The target is a late competence development ComFB family protein from Acidithiobacillus sp.: MGRPINLFESLVEDVLRQFTDDEEEFCDAMAMALNGIQPHYYCRPETISMMNAAEAEMEDCRFQAEESAKKALTYVRHYPKPQKL

The starting binder is an antibody Fv: VH: DVQLQESGPSLVKPSQTLSLTCSVTGDSITSSRWSWIRKFPGNRLEYMGYVDRYGYAFYNPSLKSRISITRDTSKNQYYLDLNSVTTEDTATYYCANMSRDYWGQGTLVTVSA VL: DIVLTQSPATLSVTPGNSVSLSCRASQSVELFLHWYQQKSHESPRLLIKFADRRASGIPSRFSGSGSGTDFTLSINSVETEDFGMYFCQQERGRPNTFGGGTKLEIK

Backbone model:
């Protein structure tokens, strides 16, 4: 049993990997997207299995991940890298 | 190299279930999202849905009552089931990984009495 | 659904000339607009992702521009292998949708 895992790390990564191959863009968008979502921590794999069986809950989480990731990627592309901030 | 190959019947009768298989070689289907797209006569394309790296499927709402996208990781295959077909479902069906631009060759499925 | 309207429906061009293809969205898709080429009896091929990023292996004569609702695919000095169908596709809203296509044909 390791540290708690934020479900949104996996979900947001899945979305961003569909849209960008640039690792710097990915990292900036990933950080921004995760900072824009209430984390959903879990420790046990069976929690994910239970969420999959409750389709509405997983669908809501994936919708949140998609929206946050797309907003972040749009921002990162229209505004120069945060390292100048 | 990654290859995708659609397989299934080329003729389906109205009211039956259209079932297709996409066989993937050169990459694991657990590494990405895998989609189904169809092209109607007249060059209209429709995104049908996908199965993600965790096995969860997402569907075009216009199809949600009739569509199922599933996978078998041991066979490295994913599947399309479309229930209650009509002649309006006649199309060329593609399996694809759109983010990596991998496409099957497409398979024409005709729905006819 | 977000409707993508492509114009013109058919574009006749002499090889060597340049063309522009239009894709207009019924609501903003931000930068989540992609362009595909499909030749007869072939599968679609990604040309441009995110409005203006050429996909791997795509010649520099292809370029994309636009954001929000108005997008353009430009083909500088059309070659004979460029004839076929061109589709825009958006991934901002659910469901993902495609435009009706532009057929590029020899004049």
């Amino acid at each position: 049993m390791g540290r708690p895992i934020n479900l949104f790390e996996s979900l947001v990564e899945d979305v961003l990997r569909q849209f960008t191959d640039d690792e710097e863009e990915f990292c900036d968008a990933m950080a921004m997207a995760l900072n824009g979502i209430q984390p959903h921590y879990y420790c046990r794999p069976e929690t994910i299995s239970m969420m999959n069986a409750a389709e509405a809950e997983m669908e809501d989480c994936r919708f949140q991940a998609e929206e946050s990731a797309k907003k972040a990627l749009t921002y990162v592309r229209h505004y120069p890298k945060p390292q100048k901030l | 190299d990654v290859q995708l190959q659609e397989s299934g019947p080329s003729l389906v009768k109205p009211s039956q279930t259209l079932s297709l298989t996409c066989s993937v070689t050169g990459d694991s289907i657990t590494s990405s999202r895998w989609s189904w797209i169809r092209k109607f006569p007249g060059n209209r394309l429709e995104y049908m849905g996908y199965v993600d790296r965790y096995g969860y499927a997402f569907y075009n709402p216009s199809l949600k009552s009739r569509i199922s996208i599933t996978r078998d990781t041991s066979k490295n295959q994913y599947y399309l089931d479309l229930n209650s077909v009509t002649t309006e479902d006649t199309a060329t069906y593609y399996c694809a990984n759109m983010s990596r631009d991998y496409w099957g060759q497409g398979t024409l499925v005709t729905v006819s009495a | 659904d977000i409707v993508l309207t492509q114009s013109p429906a058919t574009l006749s061009v002499t090889p060597g000339n340049s063309v522009s293809l239009s894709c207009r969205a019924s609501q903003s898709v931000e930068l989540f607009l992609h362009w595909y080429q499909q030749k007869s009896h072939e599968s679609p091929r990604l040309l441009i992702k995110f409005a203006d990023r050429r996909a791997s292996g795509i010649p520099s004569r292809f370029s994309g521009s636009g954001s929000g609702t108005d997008f353009t695919l430009s083909i500088n000095s059309v070659e004979t292998e460029d004839f076929g169908m061109y589709f825009c596709q958006q991934e901002r809203g659910r469901p993902n949708t495609f435009g009706g296509g532009t057929k590029l044909e020899i004049k």

The site is mostly helical, mixing acidic residues (D14, E59, E66), basic ones (R62, K70, R77) and hydrophobic ones (L11, F19, M58, F63). Binder residues are labelled heavy or light, and unlabelled residues are the target's. Numbering is sequential along each chain. All structures and outcomes here are model predictions, untested by experiment. Each design mutates the parent sequence, meaning the best so far.

In comparison to the parent sequence, the binder carrying light R92→G shows no change in predicted affinity. This CDR-L3 arginine forms a salt bridge with E67 and a backbone hydrogen bond with K70, which glycine only grazes. The arginine also brings positive charge near K70, so its benefits and costs may cancel.

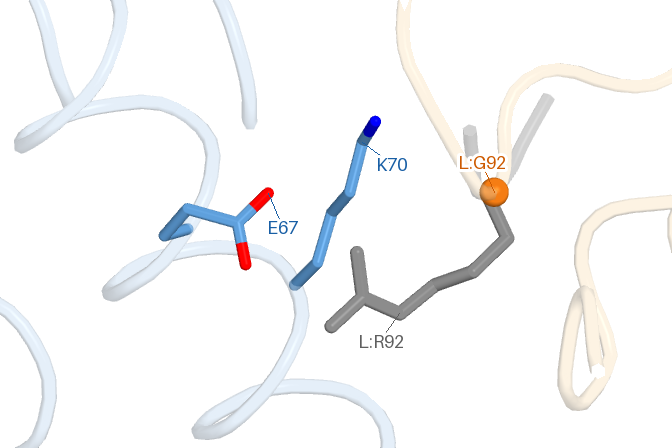
Light R92→G beside E67 and K70, with the old side chain gray, the new one orange and target residues blue. These views use one predicted model apiece and draw its polar contacts as dashes; some don't hold up in repeat predictions, and the text doesn't count them.

The heavy Y56→W, light R53→H variant, modelled with the target, seems no different as a binder. In CDR-H2, tryptophan keeps tyrosine's contact with M58 and adds N52, but gives up R62 and a hydrogen bond to the E55 backbone. In CDR-L2, histidine loses arginine's contact with R77.

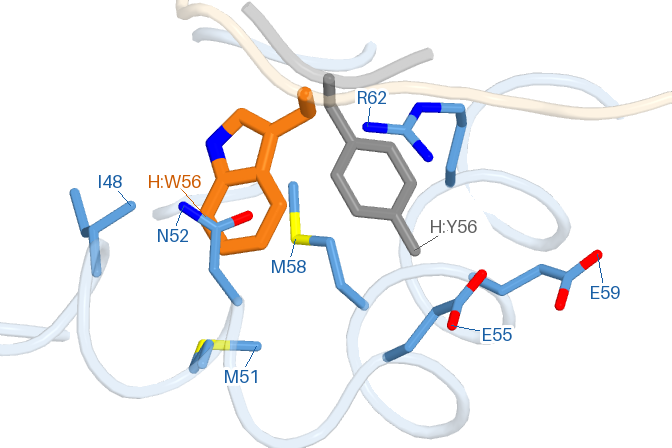
Heavy Y56→W with N52, E55, M58 and R62.

Between the parent sequence and the light R53→L variant, neither is predicted to bind better. Leucine makes no lasting contact, so packing against R77 disappears together with a like-charge pairing. This arginine appears dispensable.

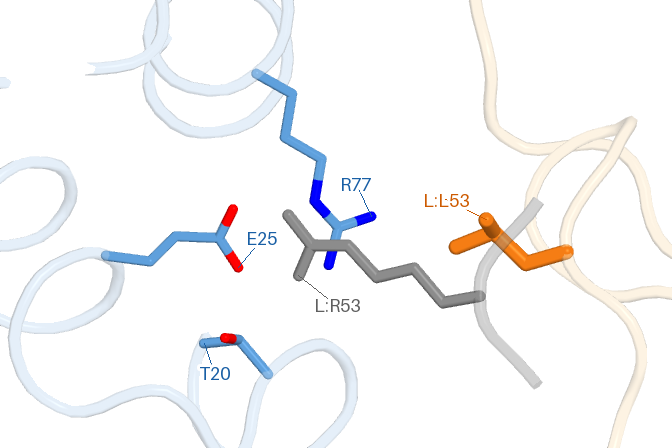
Light R53→L with T20, E25 and R77.

Against the parent sequence, the design carrying heavy Y56→N, heavy S99→T and light R92→K shows a predicted loss of affinity. No reliable complex emerges, so the new contacts are unknown. Removing the ring that lies against M58 and R62 is one possible cause, but the changes facing Q18 and K70 cannot be excluded.

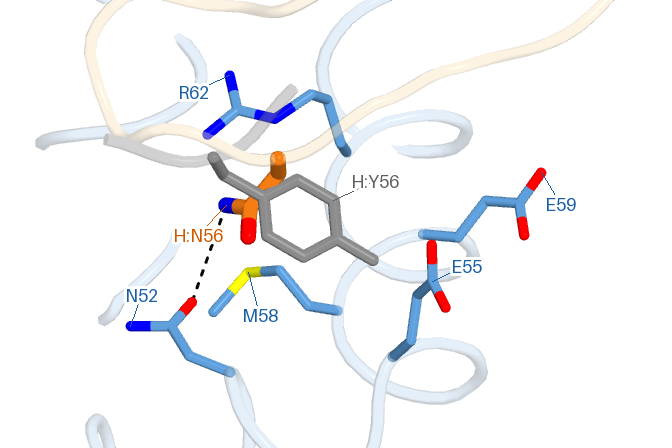
Heavy Y56→N with E55, M58 and R62.

Modelled in complex, the heavy S32→A, light L31→F variant seems to bind as well as the parent sequence. In CDR-L1, phenylalanine extends leucine's packing on T74 and R77 to L73 and H78, while alanine loses a faint contact with Q18. Covering more surface does not necessarily help.

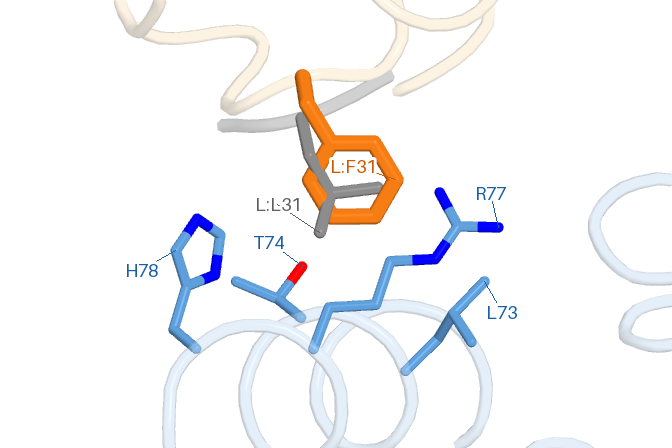
Light L31→F with L73, T74, R77 and H78.

Of the parent sequence and the heavy D52→Q, heavy F58→V, light R92→I variant, the better predicted binder is the parent, by far. The variant's placement is uncertain. Glutamine cannot reproduce the salt bridge from heavy D52 to R62, a plausible cause, though three mutations are confounded here.

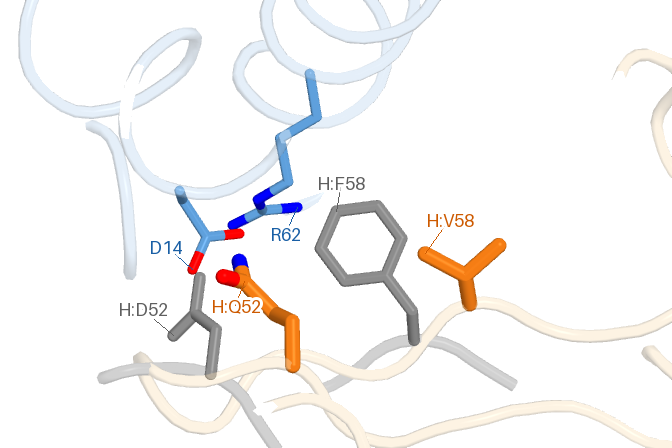
Heavy D52→Q and heavy F58→V with D14 and R62.

Compared with the parent sequence, the binder carrying heavy Y50→R, heavy F58→W and light F32→S shows a large loss of predicted affinity. Again there is no dependable structure. In the parent, heavy Y50 hydrogen-bonds to E66, and light F32 rests against F19, K70 and L73. Serine is probably too small and polar to replace that ring, but its share of the loss is unknown.

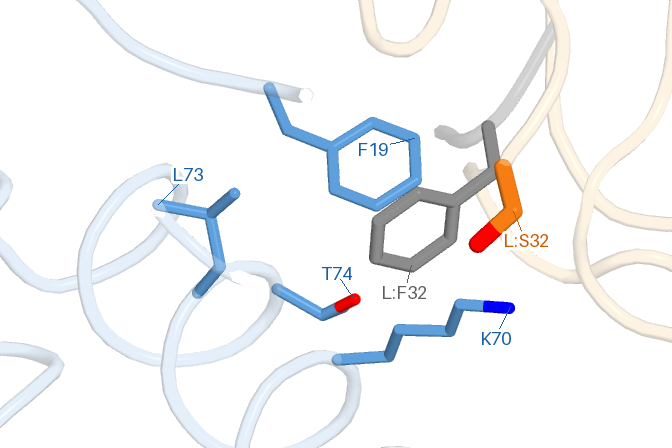
Light F32→S with F19, K70, L73 and T74.

The variant with heavy S32→R, heavy R53→H and light D52→E seems unchanged in modelled binding. Histidine replaces the salt bridge to D14 with a hydrogen bond and packing, suggesting that a polar partner can suffice there. Heavy R32 only brushes Q18, as serine does, and light 52 stays out of steady contact.

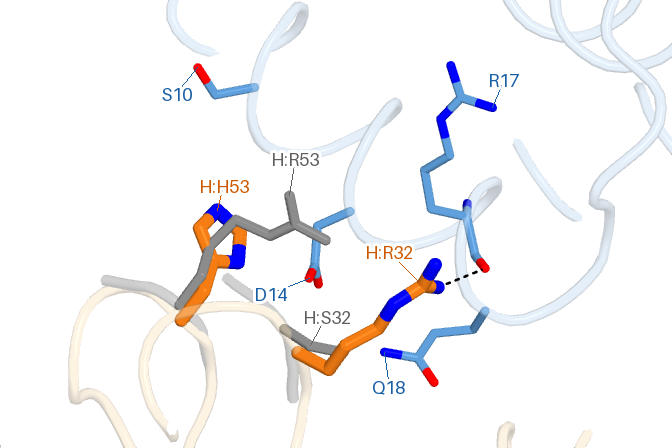
Heavy R53→H and heavy S32→R with S10, D14, R17 and Q18.

Of the parent sequence and the heavy Y54→F, light R92→W variant, the better predicted binder is the variant. Phenylalanine gives up a hydrogen bond to S10 but packs against both S10 and L11. Tryptophan loses the E67 salt bridge, keeps the backbone bond to K70 and lies against that lysine without repelling it. Either nonpolar contact could explain the gain, and both mutations enter the parent sequence.

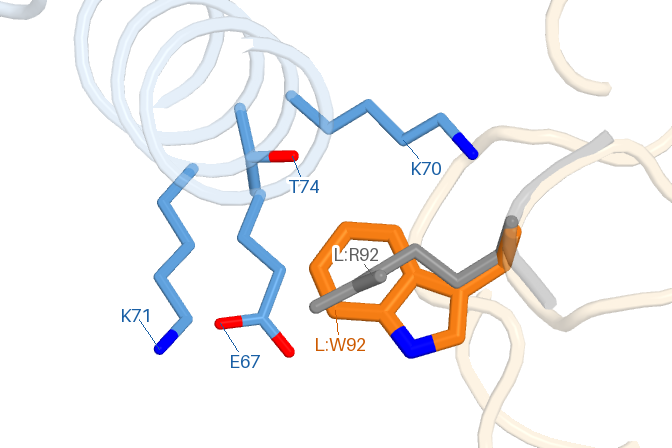
Light R92→W with E67, K70, K71 and T74.

Relative to this new parent sequence, the design carrying heavy R33→Y, heavy A57→T and light R53→K shows lower predicted affinity. In CDR-H1, tyrosine packs on D14 and Q18 but cannot make arginine's salt bridges to D14 and E66, which may be the main cost. Heavy T57 loses a backbone hydrogen bond to R62, and light K53 loses a salt bridge to E25.

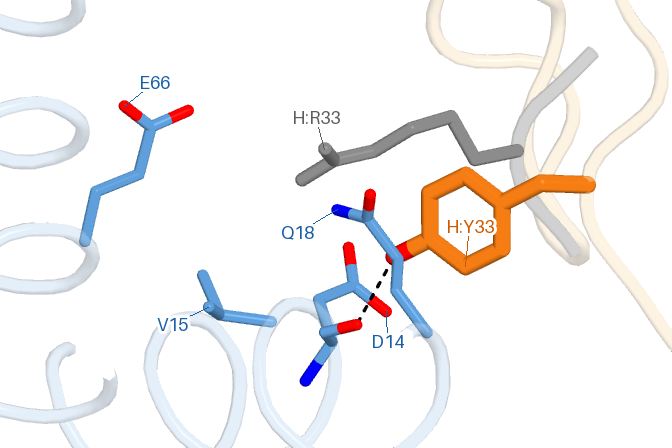
Heavy R33→Y with D14, V15, Q18 and E66.

The light E30→T, light E91→Q variant, modelled with the target, appears neither stronger nor weaker. Threonine loosens a contact with T74. Glutamine retains glutamate's packing on F19 and backbone hydrogen bond to K70, so the charge at light 91 seems unnecessary.

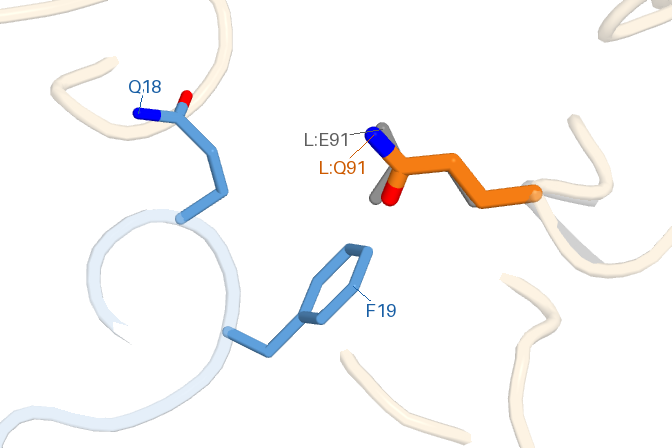
Light E91→Q with Q18 and F19.

Between the parent sequence and the heavy F58→K variant, the predictions favor neither. Phenylalanine only skims R62, whereas lysine forms a salt bridge with E59. However, framework residue heavy K64 loses its own bridge to E59, so one lysine may simply replace another.

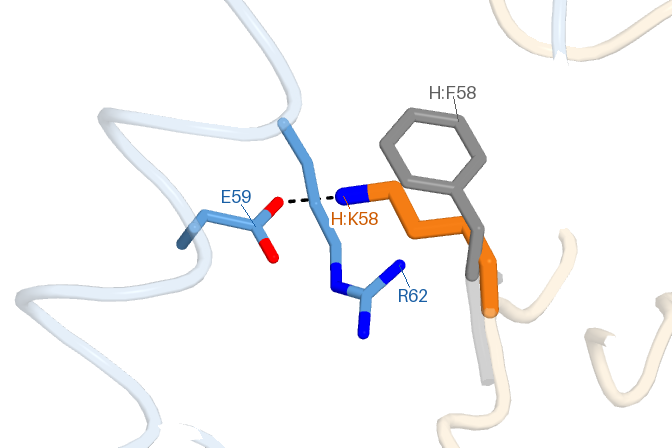
Heavy F58→K with E59 and R62.

In comparison to the parent sequence, the binder carrying heavy A57→T alone shows a predicted gain in affinity, and it becomes the parent. Both residues hydrogen-bond to R62 through the backbone, so local contacts do not explain the gain. Elsewhere, heavy S32 bonds to Q18, light W92 reaches K71 and heavy Y50 releases E66, perhaps reflecting a small shift in seating. The earlier loss involving this threonine therefore probably comes from the accompanying mutations, most plausibly heavy R33→Y.

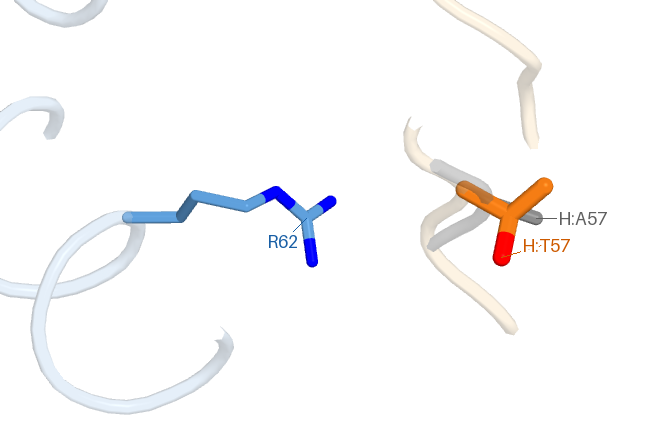
Heavy A57→T with R62.

Modelled in complex, the light L31→E, light E91→S variant is seemingly a weaker binder. Where leucine only packs on R77, glutamate adds a salt bridge to it and a hydrogen bond to H78. Serine keeps the F19 and K70 contacts. Across the interface, though, heavy R53 and heavy F54 lose interactions with D14, so the light chain's gains may come at the heavy chain's expense.

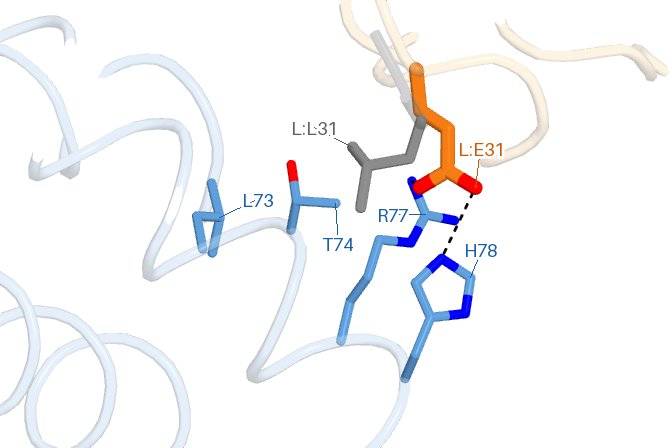
Light L31→E with L73, T74, R77 and H78.

Of the parent sequence and the light L31→E, light A55→E, light R94→L variant, the better predicted binder is the variant, and all three mutations are carried forward. In CDR-L3, leucine keeps arginine's packing on F63, adds E66 and removes a positive charge near R62, which now hydrogen-bonds to heavy Y50. Light E31 leaves R77 and barely reaches H78, and light 55 has no steady contact before or after. Leucine is thus the likeliest contributor, though it is not tested alone.

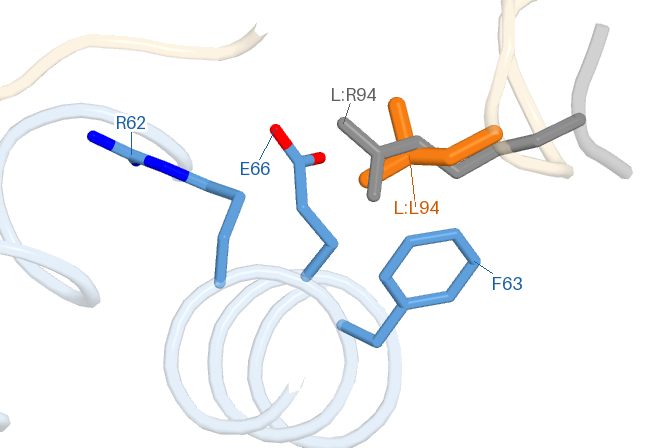
Light R94→L with R62, F63 and E66.

Against the updated parent sequence, the binder carrying heavy D52→R shows a large predicted loss of affinity. Aspartate sits near the like-charged D14 but forms a salt bridge with R62. Arginine bridges to D14 instead, while heavy R33 loses its D14 bridge and heavy Y50 its hydrogen bond to R62. The aspartate probably balances a cluster of arginines, so reversing its charge disrupts a whole network.

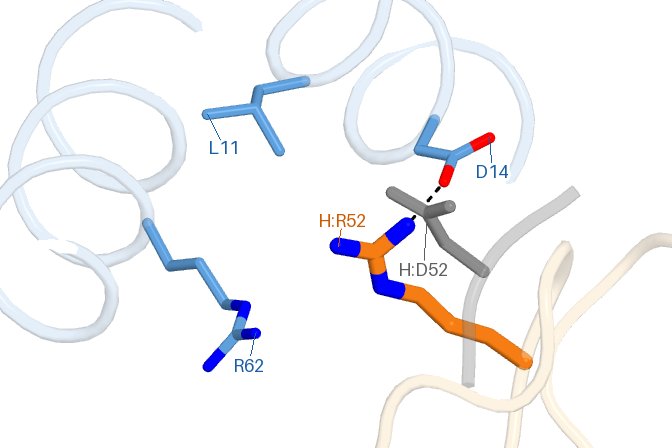
Heavy D52→R with L11, D14 and R62.

The heavy F54→E, heavy Y56→R variant, modelled with the target, seems to bind more weakly. In the present parent, heavy Y56 nestles among L7, L11, I48 and M58 and hydrogen-bonds to Y42. Arginine gains a hydrogen bond to S10, but loses L7, I48 and Y42 and brings positive charge near R62. Glutamate keeps phenylalanine's contact with S10 but not E13. Two charges probably suit this partly hydrophobic surface less well than two rings.

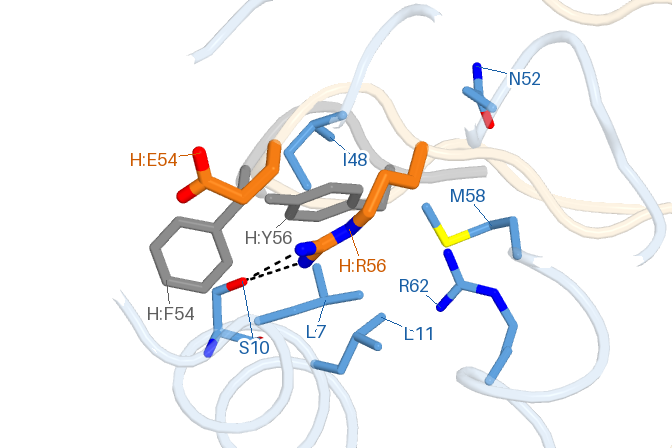
Heavy Y56→R and heavy F54→E with L7, S10, L11, I48, M58 and R62.

Of the parent sequence and the light F50→L, light L94→Y variant, the parent is the better predicted binder. Leucine at light 50 preserves packing on F19 and adds R77. Tyrosine at light 94 loses the hold on F63 and E66, perhaps because its rigid ring fits poorly, although the two mutations cannot be separated.

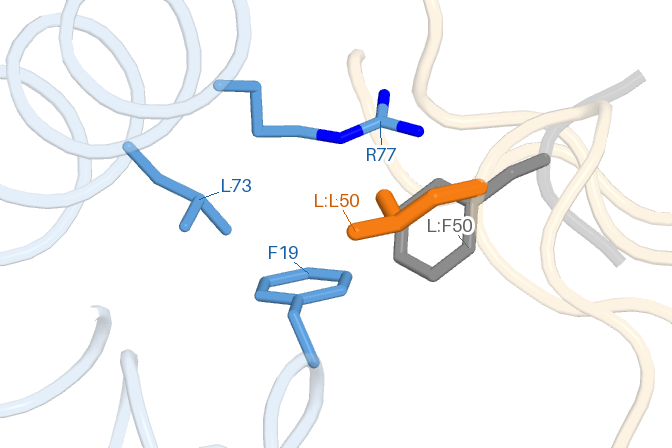
Light F50→L with F19, L73 and R77.

The best design carries heavy Y54→F and A57→T with light L31→E, A55→E, R92→W and R94→L. Its interface is confidently modelled, and it is predicted to bind far better than the starting antibody: VH: DVQLQESGPSLVKPSQTLSLTCSVTGDSITSSRWSWIRKFPGNRLEYMGYVDRFGYTFYNPSLKSRISITRDTSKNQYYLDLNSVTTEDTATYYCANMSRDYWGQGTLVTVSA VL: DIVLTQSPATLSVTPGNSVSLSCRASQSVEEFLHWYQQKSHESPRLLIKFADRRESGIPSRFSGSGSGTDFTLSINSVETEDFGMYFCQQEWGLPNTFGGGTKLEIK

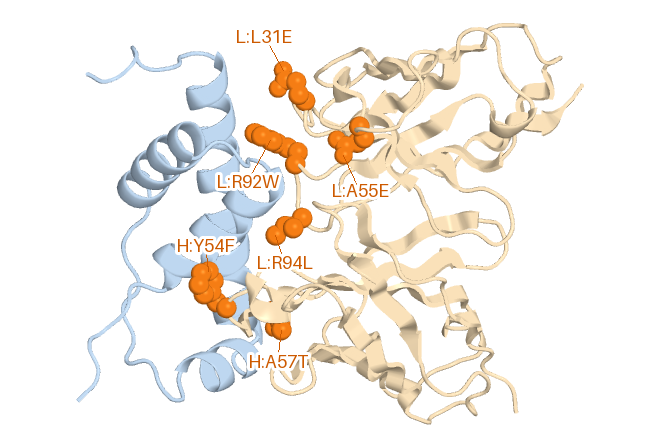
The final complex, with the target pale blue, the binder pale orange and side chains that differ from the start as orange spheres.

For this target, the predictions favor a charged center surrounded by nonpolar packing. At the center, they favor aspartate at heavy 52 for R62 and arginine at heavy 33 for D14 and E66, supported by heavy Y50 and a polar partner for D14 at heavy 53. Threonine is preferred to alanine at heavy 57, where it finally hydrogen-bonds to N52.

Around this center, mostly on evidence from combined mutations, they favor rings at heavy 54 near S10 and heavy 56 near L11 and M58, phenylalanine at light 32 against F19, tryptophan at light 92 along K70 and K71, and leucine at light 94 against F63. Light 30 and 53 appear tolerant. The predictions argue against reversing the charge at heavy 52, replacing the interface rings with small or charged side chains, and adding salt bridges that displace existing ones.